# Editing a nanobody against a HEAT repeat protein

The target is a HEAT repeat domain-containing protein from Haloferacales.

Target sequence: MSASPRSSFQKAVSKQTPAQAREDAINRLIESGATRELRTIVLASGLDARFRRQAIDGLGRANGTAALEMLAGDRSLHPVLRSRAKELQ

Starting nanobody, numbered sequentially rather than by an antibody scheme: QVQLVESGGGLVQPGGSLRLSCAASGSTFSIFGMGWYRQAPGKQRELVAHITNDGSTNYADSVKGRFTISRDNAKNTVYLQMNSLKPEDTAVYYCNEVLAINPGGRIQVILIGDSWGQGTQVTVSS

Predicted structure:
């Protein structure tokens, strides 16, 4: 029994959820190929960098080519994350 | 899940004012922003204002200068002060959790909440 992508997304972005549970929720998003949710996590500038990096790495594993291309071209995204998106293309 | 209760609506004359409240119930206040939406009969629900977790605000063109969104984190409550009301503001107003993202330098507001409250009716009529 797996949580839905929406449920996992909500856990991943909640500051009230412990860090391990947030990491686990992002892993569930990756395993389910939830590239829209992963892209949104990368764009959520209020989240800790570790979760945003986990999400962008997850896009590489989840066949998120379109999302990575968009992130790699997004000048409003933090340069480190933008470079990582370019690397994973 | 967070439950949202809207209140403060009513019947008001054109040019009048109302202040809407959105109380978030449950164990957590939103770590995202909050948005006010409205839905007139026969129309799609539209975002009219949002406030981010750090207090930044944004408004639809149709309400800029007339509506003000604010939040009171201690009370888990978000407000919409509505001034200079017009008949076209008549609608059911709803609040919900949102996330503002800025892909390519263009703000997009993502609906986070997965359900809606009952809303609060605002009717502007002479």
């Amino acid at each position: 029994m797996s949580a839905s992508p929406r449920s996992s997304f909500q856990k991943a972005v909640s500051k009230q959820t412990p860090a391990q549970a947030r990491e686990d929720a992002i892993n569930r998003l990756i395993e389910s190929g939830a590239t829209r949710e992963l892209r949104t996590i990368v764009l959520a500038s209020g989240l800790d960098a570790r979760f945003r990096r986990q999400a962008i790495d997850g896009l590489g594993r989840a066949n998120g080519t379109a999302a990575l291309e968009m992130l790699a071209g997004d000048r409003s995204l933090h340069p480190v994350l933008r470079s990582r998106a370019k690397e994973l293309q | 899940q967070v439950q949202l209760v809207e209140s403060g609506g009513g019947l008001v004359q054109p040019g009048g004012s109302l202040r809407l409240s959105c109380a978030a119930s449950g164990s957590t206040f939103s770590i995202f922003g909050m948005g006010w939406y409205r839905q007139a009969p026969g129309k799609q629900r539209e975002l009219v204002a949002h406030i981010t977790n750090d207090g930044s605000t944004n408004y639809a063109d149709s309400v800029k200068g007339r509506f003000t969104i604010s939040r009171d984190n201690a009370k888990n409550t978000v407000y919409l002060q509505m001034n200079s009301l017009k008949p076209e503001d008549t609608a059911v107003y709803y609040c919900n959790e949102v996330l503002a993202i800025n892909p390519g330098g263009r703000i997009q507001v993502i609906l986070i909440g997965d359900s809606w409250g009952q809303g609060t009716q605002v009717t502007v009529s002479s």

All structures and binding outcomes here are computed predictions, not measurements.

## Asn53→Gln/Asn102→Asp

How does Asn53→Gln/Asn102→Asp alter the way the binder recognises the target?

Prediction: Recognition worsens. In the parent, meaning the best design so far, Asn53 in CDR2 grazes target Lys15, and Asn102 in CDR3 has a backbone hydrogen bond with target Ser76. The variant cannot be placed on the target with confidence. A new negative charge may be unwelcome near the target loop carrying Asp74, but the effects of the two edits cannot be separated. The starting design remains the parent.

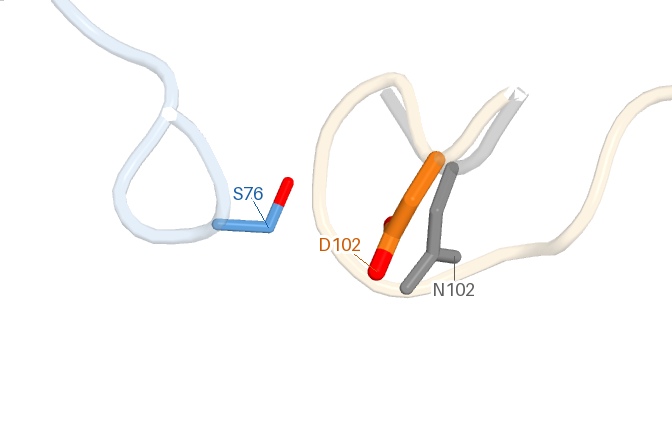
Asn102→Asp laid onto the parent's pose, with the old side chain in gray, the new one in orange and target Ser76 in blue. Each close-up shows one of several predicted models, with close polar atoms joined by dashes; the text counts only contacts that most of the models share.

## Phe32→Trp

Does Phe32→Trp strengthen binding to the target?

Prediction: No, modelled binding stays about the same. Phe32 in CDR1 rests against target Val13. The larger tryptophan keeps that contact, donates a hydrogen bond to the Val13 backbone and reaches target Ala44, Gly46 and Leu47. There appears to be room for a bigger aromatic ring, though the contacts do not explain why it brings no gain. The parent keeps Phe32.

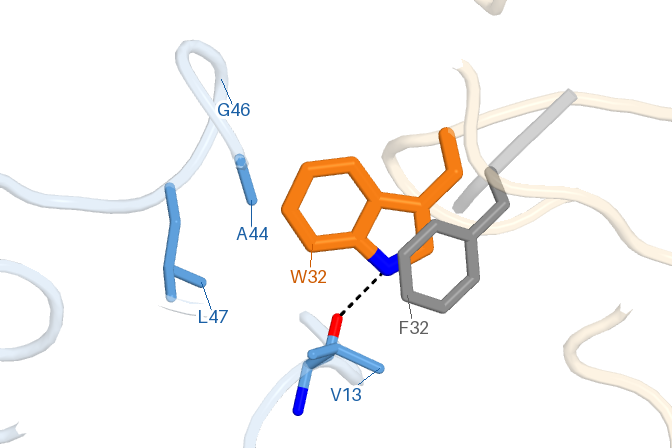
Phe32→Trp with target Val13, Ala44, Gly46 and Leu47.

## Ile112→Phe

Is the Ile112→Phe variant an improvement over the parent for binding the target?

Prediction: No, it is a step backward. Ile112 in CDR3 lies against target Phe9 and makes backbone hydrogen bonds with Arg6 and Gln10 on the same helix. With phenylalanine, no reliable binding arrangement emerges. The broad, rigid ring may hold the loop too far from the helix for those bonds to form. Ile112 stays.

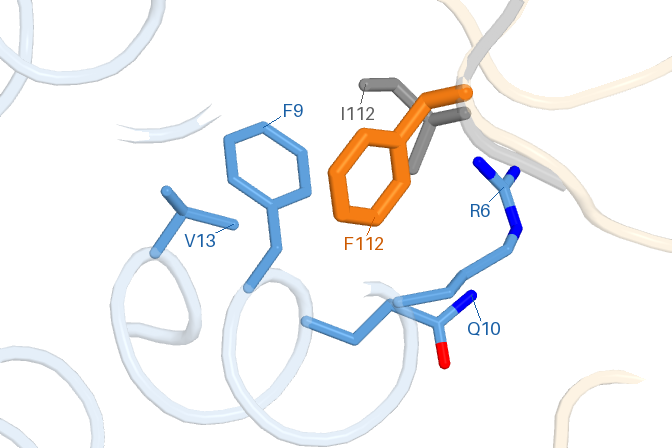
Ile112→Phe overlaid on the parent's pose, with target Arg6, Phe9, Gln10 and Val13.

## Pro103→Arg

What is the impact of Pro103→Arg on binding strength?

Prediction: Computed binding strength decreases. Pro103 in CDR3 only brushes target Leu43, Asp74 and Ser76. Arginine could in principle pair with that aspartate, yet the variant's position on the target is uncertain. Proline may help shape the loop, a job that a long, flexible, charged side chain would do poorly. The edit is dropped.

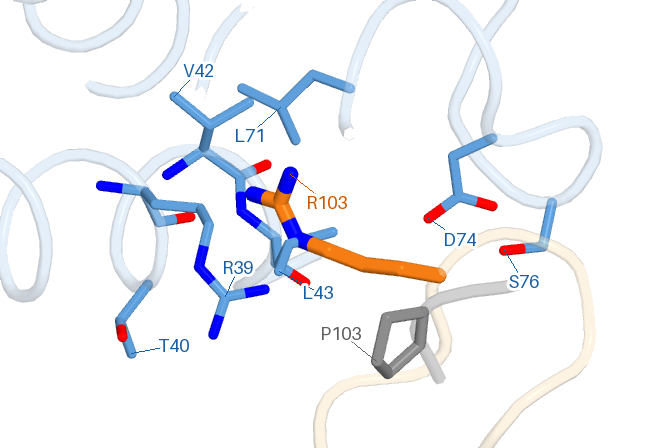
Pro103→Arg laid onto the parent's pose, with target residues including Arg39, Leu43, Asp74 and Ser76.

## Gly105→Ala

Is Gly105→Ala a favourable change for binding the target?

Prediction: No, it is unfavourable. Gly105 in CDR3 makes only light contact with target Asp74 and Ser76, but adding a methyl group leaves the complex poorly defined. Glycine fits tight spaces and allows backbone angles that other residues resist, and either property could matter here. The parent is unchanged.

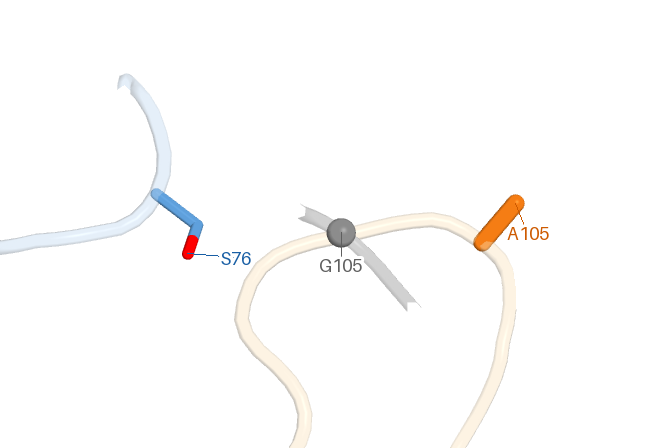
Gly105→Ala overlaid on the parent's pose beside target Ser76.

## Leu99→Asn

Is binding to the target preserved, improved or reduced following Leu99→Asn?

Prediction: Binding is expected to be reduced. Leu99 in CDR3 sits against target Ala44, whereas the asparagine variant has no dependable placement. Asparagine is branched much like leucine but is polar, so it probably pays to shed water against this nonpolar spot without getting a hydrogen bond in return. Leu99 is retained.

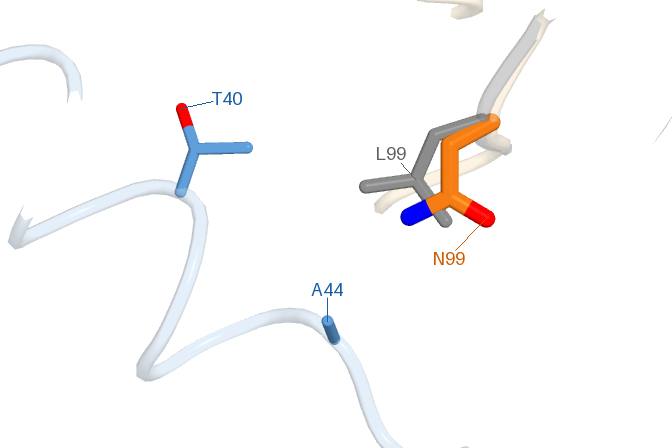
Leu99→Asn laid onto the parent's pose, with target Thr40 and Ala44.

## Gly105→Arg

How does Gly105→Arg change the binder's recognition of the target?

Prediction: Recognition worsens. Binder Gly105 lies at the edge of target Asp74 and Ser76, so a positive charge might seem a natural match. No trustworthy pose results, however, and so there is no evidence of a salt bridge. Since alanine also fares worse, losing glycine is a likelier cause than the charge itself. The edit is discarded.

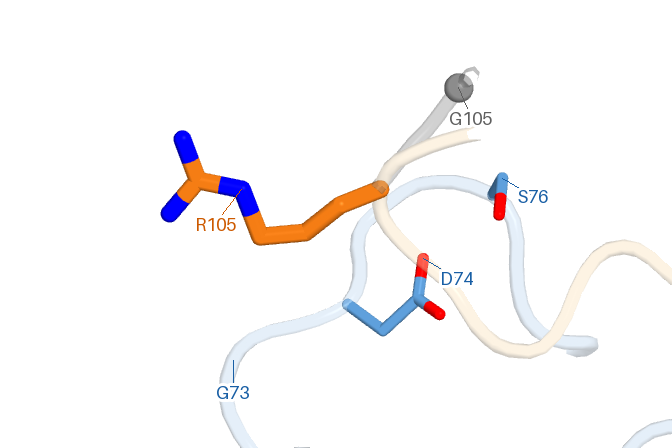
Gly105→Arg overlaid on the parent's pose, with target Gly73, Asp74 and Ser76.

## Thr28→Tyr/Phe32→Val

Does Thr28→Tyr/Phe32→Val strengthen the binder's hold on the target?

Prediction: No, modelled binding gets weaker. Both edits fall in CDR1, where Thr28 skims target Gln16 and Phe32 leans on target Val13. The variant's own contacts are too uncertain to describe. Valine may be too short to replace the ring, or tyrosine too bulky for its site, but neither is tested alone. Neither edit is kept.

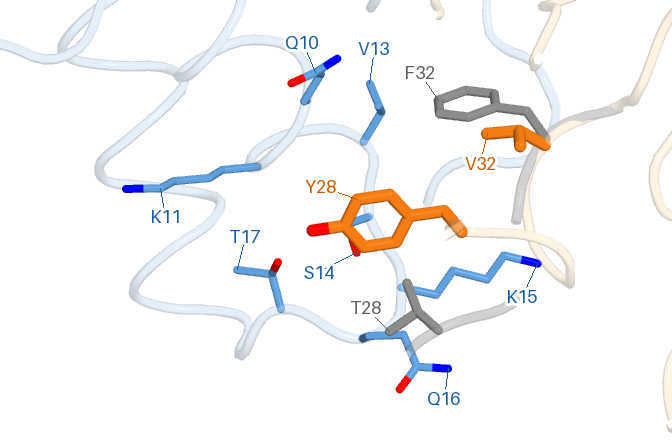
Thr28→Tyr/Phe32→Val laid onto the parent's pose, with target residues including Val13, Ser14, Lys15 and Gln16.

## Gly104→Ser

Does the Gly104→Ser variant improve on the parent for binding the target?

Prediction: No, it is a step backward. Gly104 in CDR3 forms a backbone hydrogen bond with target Asp74. Serine offers an extra hydroxyl, but the variant finds no convincing fit. As at neighbouring binder position 105, a side chain may obstruct the close approach of the backbone. Gly104 stays.

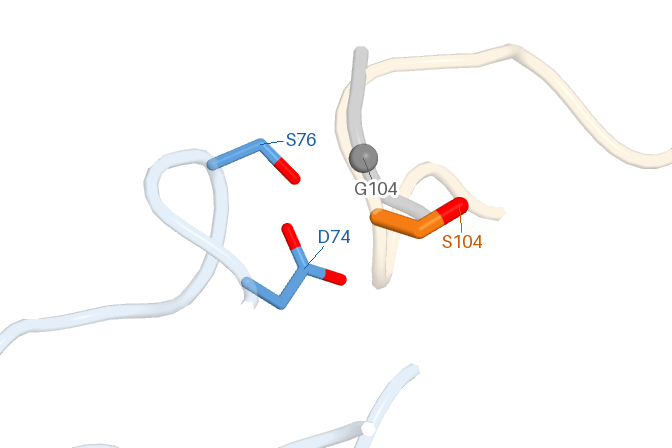
Gly104→Ser overlaid on the parent's pose, with target Asp74 and Ser76.

## Ala100→Pro

What effect does Ala100→Pro have on binding strength?

Prediction: Computed binding strength increases. Neither alanine nor proline at this CDR3 position holds a steady contact with the target, and the changes appear elsewhere. Binder Phe32 now meets target Leu47, binder Ile110 meets target Phe9, and binder Leu111 gains a backbone hydrogen bond with target Arg6. The bond between binder Asn102 and target Ser76 is lost.

Proline restricts the backbone, so it may hold CDR3 in a shape that presents other residues better. This variant becomes the parent.

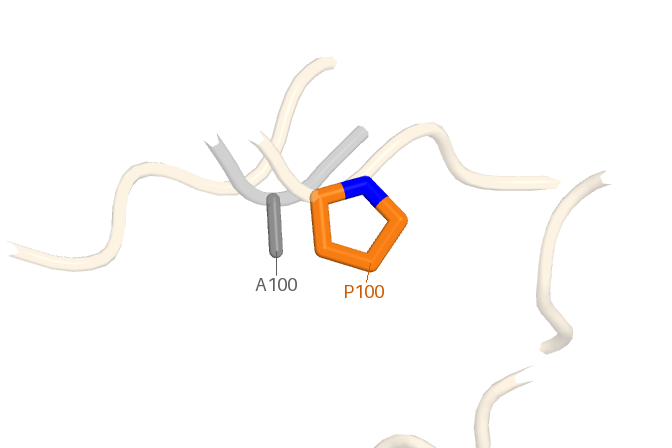
Ala100→Pro, with no target residue close enough to be drawn.

## Phe29→Leu/Leu111→Pro

Would Phe29→Leu/Leu111→Pro be a favourable change for binding the target?

Prediction: Yes, it is favourable. Position 29 in CDR1 has no consistent target contact before or after, and position 111 in CDR3 gives up its backbone hydrogen bond with target Arg6. Binder Phe32 also loses its packing against target Val13. In exchange, the backbones of binder Asn102 and target Leu43 form a hydrogen bond, and binder Gly113 gains a backbone hydrogen bond with target Gln10.

Another proline may further settle CDR3, although the leucine could equally be responsible. Both edits pass into the new parent.

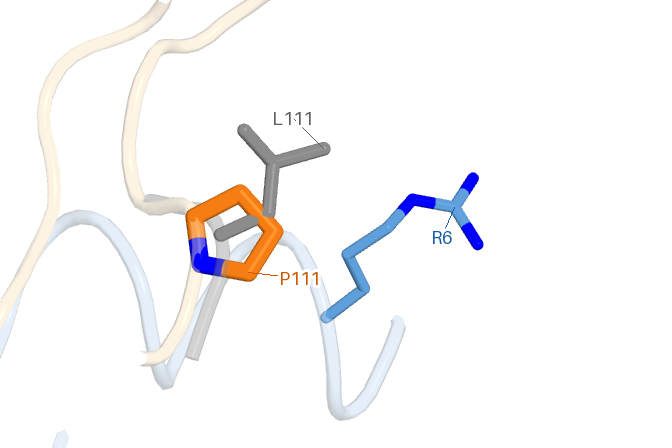
Leu111→Pro with target Arg6.

## Pro100→Ser/Gly113→His

Is binding preserved, improved or reduced after Pro100→Ser/Gly113→His?

Prediction: Binding is expected to be reduced. In CDR3, Pro100 lightly touches target Ala44 and Ser45, while serine makes no lasting contact. Histidine at 113 trades glycine's backbone hydrogen bond with target Gln10 for glancing contact with Arg6 and Gln10. Binder Phe32 shifts from target Leu47 to Val13, and binder Asn102 loses its bond with target Leu43.

A new salt bridge between binder Asp114 and target Arg6 does not rescue the variant. Removing the helpful proline plausibly loosens the loop, but histidine's share is unknown. The parent stands.

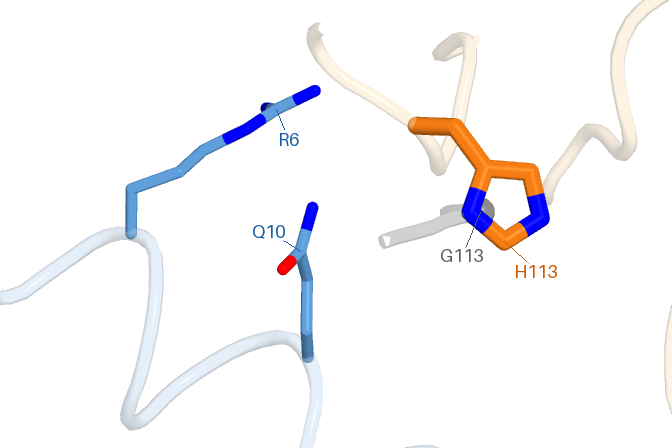
Gly113→His with target Arg6 and Gln10.

## Leu99→Val

How does Leu99→Val alter recognition of the target?

Prediction: Recognition worsens sharply. In the current parent, binder Leu99 spans target Val13 and Ala44, which lie on separate stretches of the chain. With valine, the arrangement of the complex becomes doubtful. Valine is still nonpolar, but it is shorter and branches closer to the backbone, which suggests that reach and shape matter as well as hydrophobicity. The edit is dropped.

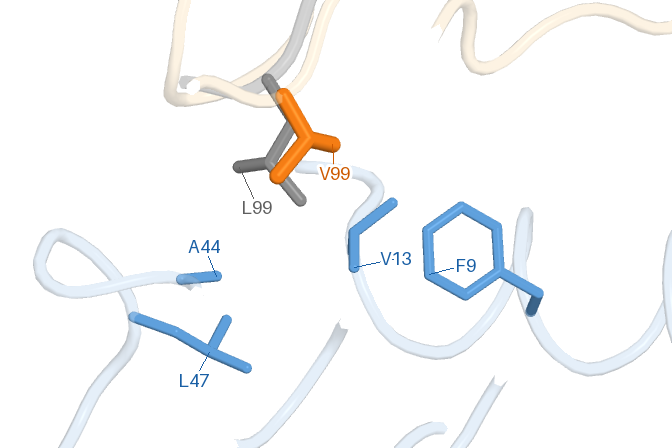
Leu99→Val with target Phe9, Val13, Ala44 and Leu47.

## Ile101→Val/Ile110→Phe

Does Ile101→Val/Ile110→Phe strengthen binding to the target?

Prediction: No, modelled binding gets much weaker. Within CDR3, Ile101 covers target Leu43 and Ala44, and Ile110 lies against target Phe9. The variant cannot be positioned reliably. Shortening one side chain may leave a gap, while enlarging the other may crowd the target's ring, and either could account for the loss. Both isoleucines stay.

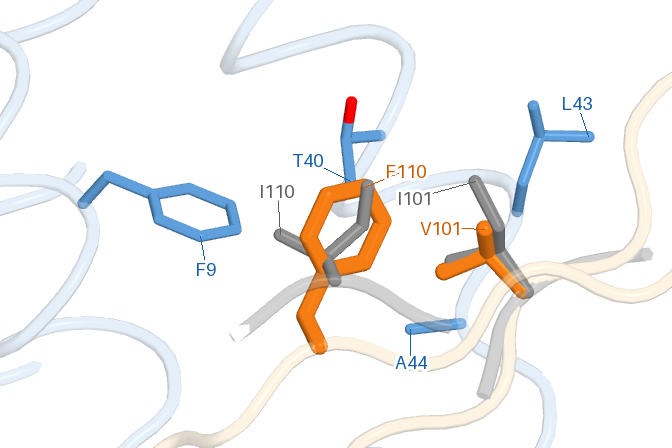
Ile101→Val/Ile110→Phe with target Phe9, Thr40, Leu43 and Ala44.

## Leu99→Arg

Is the Leu99→Arg variant an improvement over the parent for binding?

Prediction: No, it is a large step backward. Binder Leu99 nestles against target Val13 and Ala44, and no credible pose survives its replacement. Arginine would probably bury a charge among nonpolar side chains. Together with the asparagine and valine results, this points to a site that favours both the size and the oily character of leucine. The parent keeps Leu99.

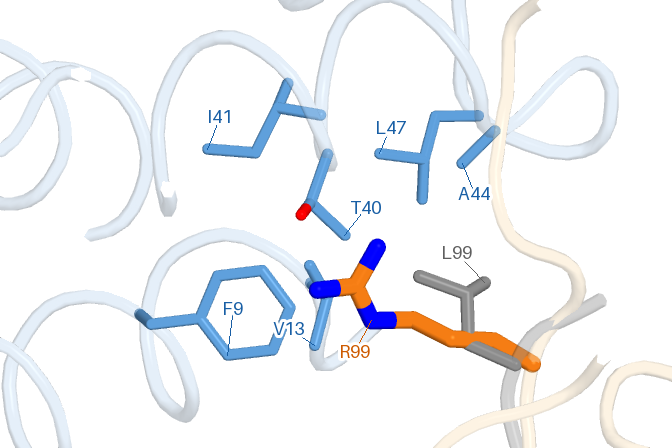
Leu99→Arg laid onto the parent's pose, with target residues including Phe9, Val13, Ala44 and Leu47.

## Gly105→Thr

What is the impact of Gly105→Thr on binding strength?

Prediction: Computed binding strength decreases greatly. In this parent, binder Gly105 has a backbone hydrogen bond with target Ser76. Threonine can form hydrogen bonds too, yet the variant has no well-supported placement. Its branched side chain restricts backbone angles and may prevent the bend that glycine allows. The edit is not carried forward.

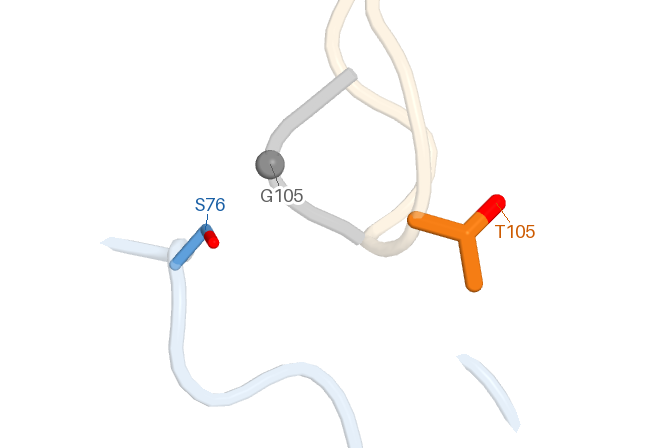
Gly105→Thr overlaid on the parent's pose near target Ser76.

## Gly105→Leu

Is Gly105→Leu a favourable edit for binding the target?

Prediction: No, it is strongly unfavourable. The parent's backbone hydrogen bond from Gly105 to target Ser76 again gives way to an uncertain complex. Small, charged, polar and now large nonpolar replacements all fare worse, so the position seems to need the absence of a side chain. Gly105 remains.

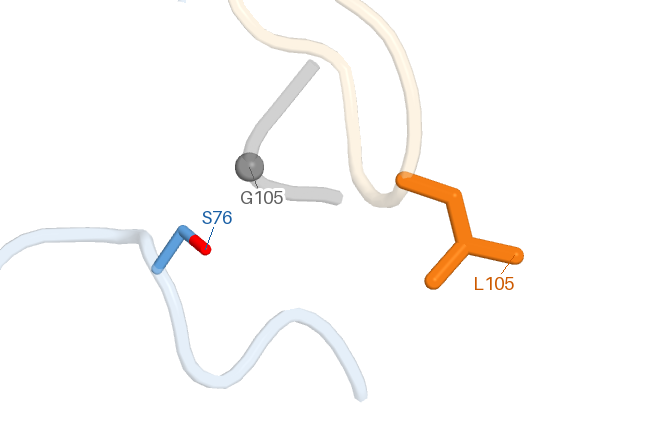
Gly105→Leu laid onto the parent's pose near target Ser76.

## Gly113→Leu

Is binding to the target preserved, improved or reduced following Gly113→Leu?

Prediction: Binding is expected to be greatly improved. Gly113 in CDR3 has a backbone hydrogen bond with target Gln10. Leucine instead packs against Gln10 and makes its backbone hydrogen bond with target Arg6. Binder Ile112 also gains a backbone hydrogen bond with that arginine, while binder Leu99 reaches target Phe9 and binder Ile110 reaches target Thr40. The bond between binder Asn102 and target Leu43 is lost.

Leucine may cover the nonpolar stem of the glutamine and steady a flexible stretch, seating CDR3 more snugly along the helix. The earlier histidine is more polar and comes paired with the loss of Pro100, so it offers no clean comparison. This variant becomes the parent.

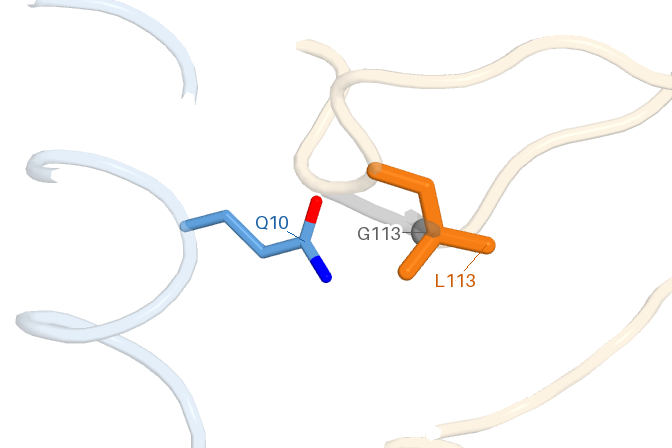
Gly113→Leu with target Gln10.

## Thr28→Arg/Gly105→Thr

How does Thr28→Arg/Gly105→Thr alter the way the binder recognises the target?

Prediction: Recognition worsens severely. Binder Thr28 has only marginal contact with target Gln16, while binder Gly105 holds its backbone hydrogen bond with target Ser76. The variant yields no secure pose. Gly105→Thr alone is very damaging in the previous parent and is the likely cause, leaving the effect of arginine unresolved. Neither edit is kept.

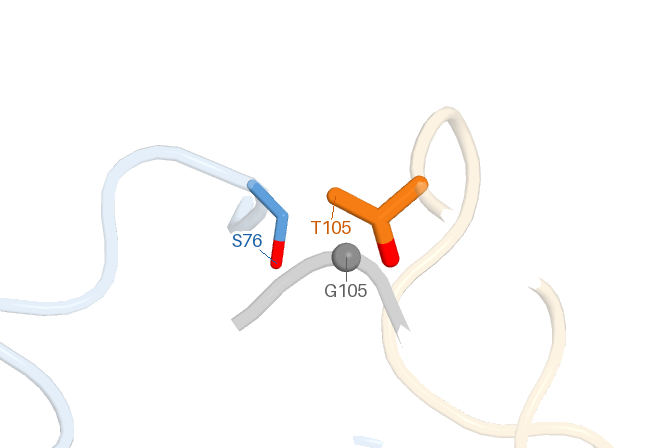
Gly105→Thr overlaid on the parent's pose, with target Ser76.

## The resulting design

The best design carries Phe29→Leu/Ala100→Pro/Leu111→Pro/Gly113→Leu. It is predicted to bind far better than the starting nanobody, and its interface is modelled with confidence.

Final sequence: QVQLVESGGGLVQPGGSLRLSCAASGSTLSIFGMGWYRQAPGKQRELVAHITNDGSTNYADSVKGRFTISRDNAKNTVYLQMNSLKPEDTAVYYCNEVLPINPGGRIQVIPILDSWGQGTQVTVSS

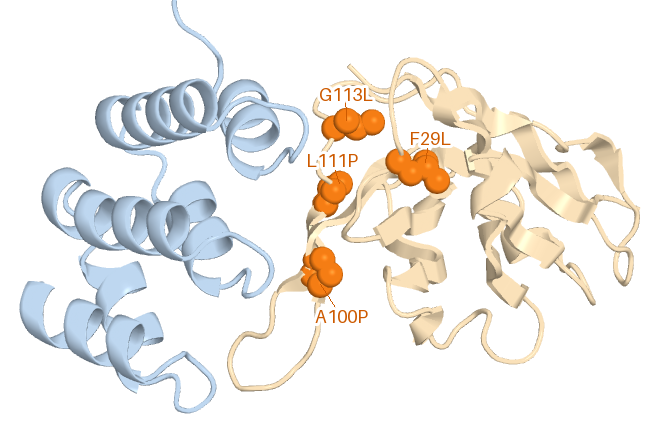
The whole final complex, with the target in pale blue, the binder in pale orange and the side chains that differ from the start as orange spheres.

## What this target wants from a binder

The predictions favour an interface carried mainly by aliphatic side chains in CDR3. Binder Leu99 meets target Phe9, Val13 and Ala44; binder Ile101 meets target Leu43 and Ala44; binder Ile110 meets target Phe9 and Thr40; and binder Ile112 meets target Gln10 and Val13. Leucine at binder position 113, against target Gln10, gives the largest predicted gain.

They also favour a loop whose backbone can approach closely. In the final design, binder Pro111, Ile112 and Leu113 make backbone hydrogen bonds with target Arg6, and binder Asp114 makes one with target Gln10. Binder Gly104 and Gly105 do likewise with target Asp74 and Ser76, respectively, while binder Pro103 rests on target Leu43. Proline at binder position 100 helps, probably through loop shape, whereas Leu29 and Pro111 are supported only as a pair.

CDR1 adds support, with Ser27 hydrogen bonding to target Gln16, Ile31 against target Lys15, and Phe32 against target Gly46 and Leu47. Phenylalanine and tryptophan serve about equally at position 32 in the starting design.

The predictions argue against adding side chains at binder positions 104 and 105, putting a shorter, polar or charged residue at 99, and placing arginine at 103 or phenylalanine at 112. Valine at 101 combined with phenylalanine at 110 is also best avoided.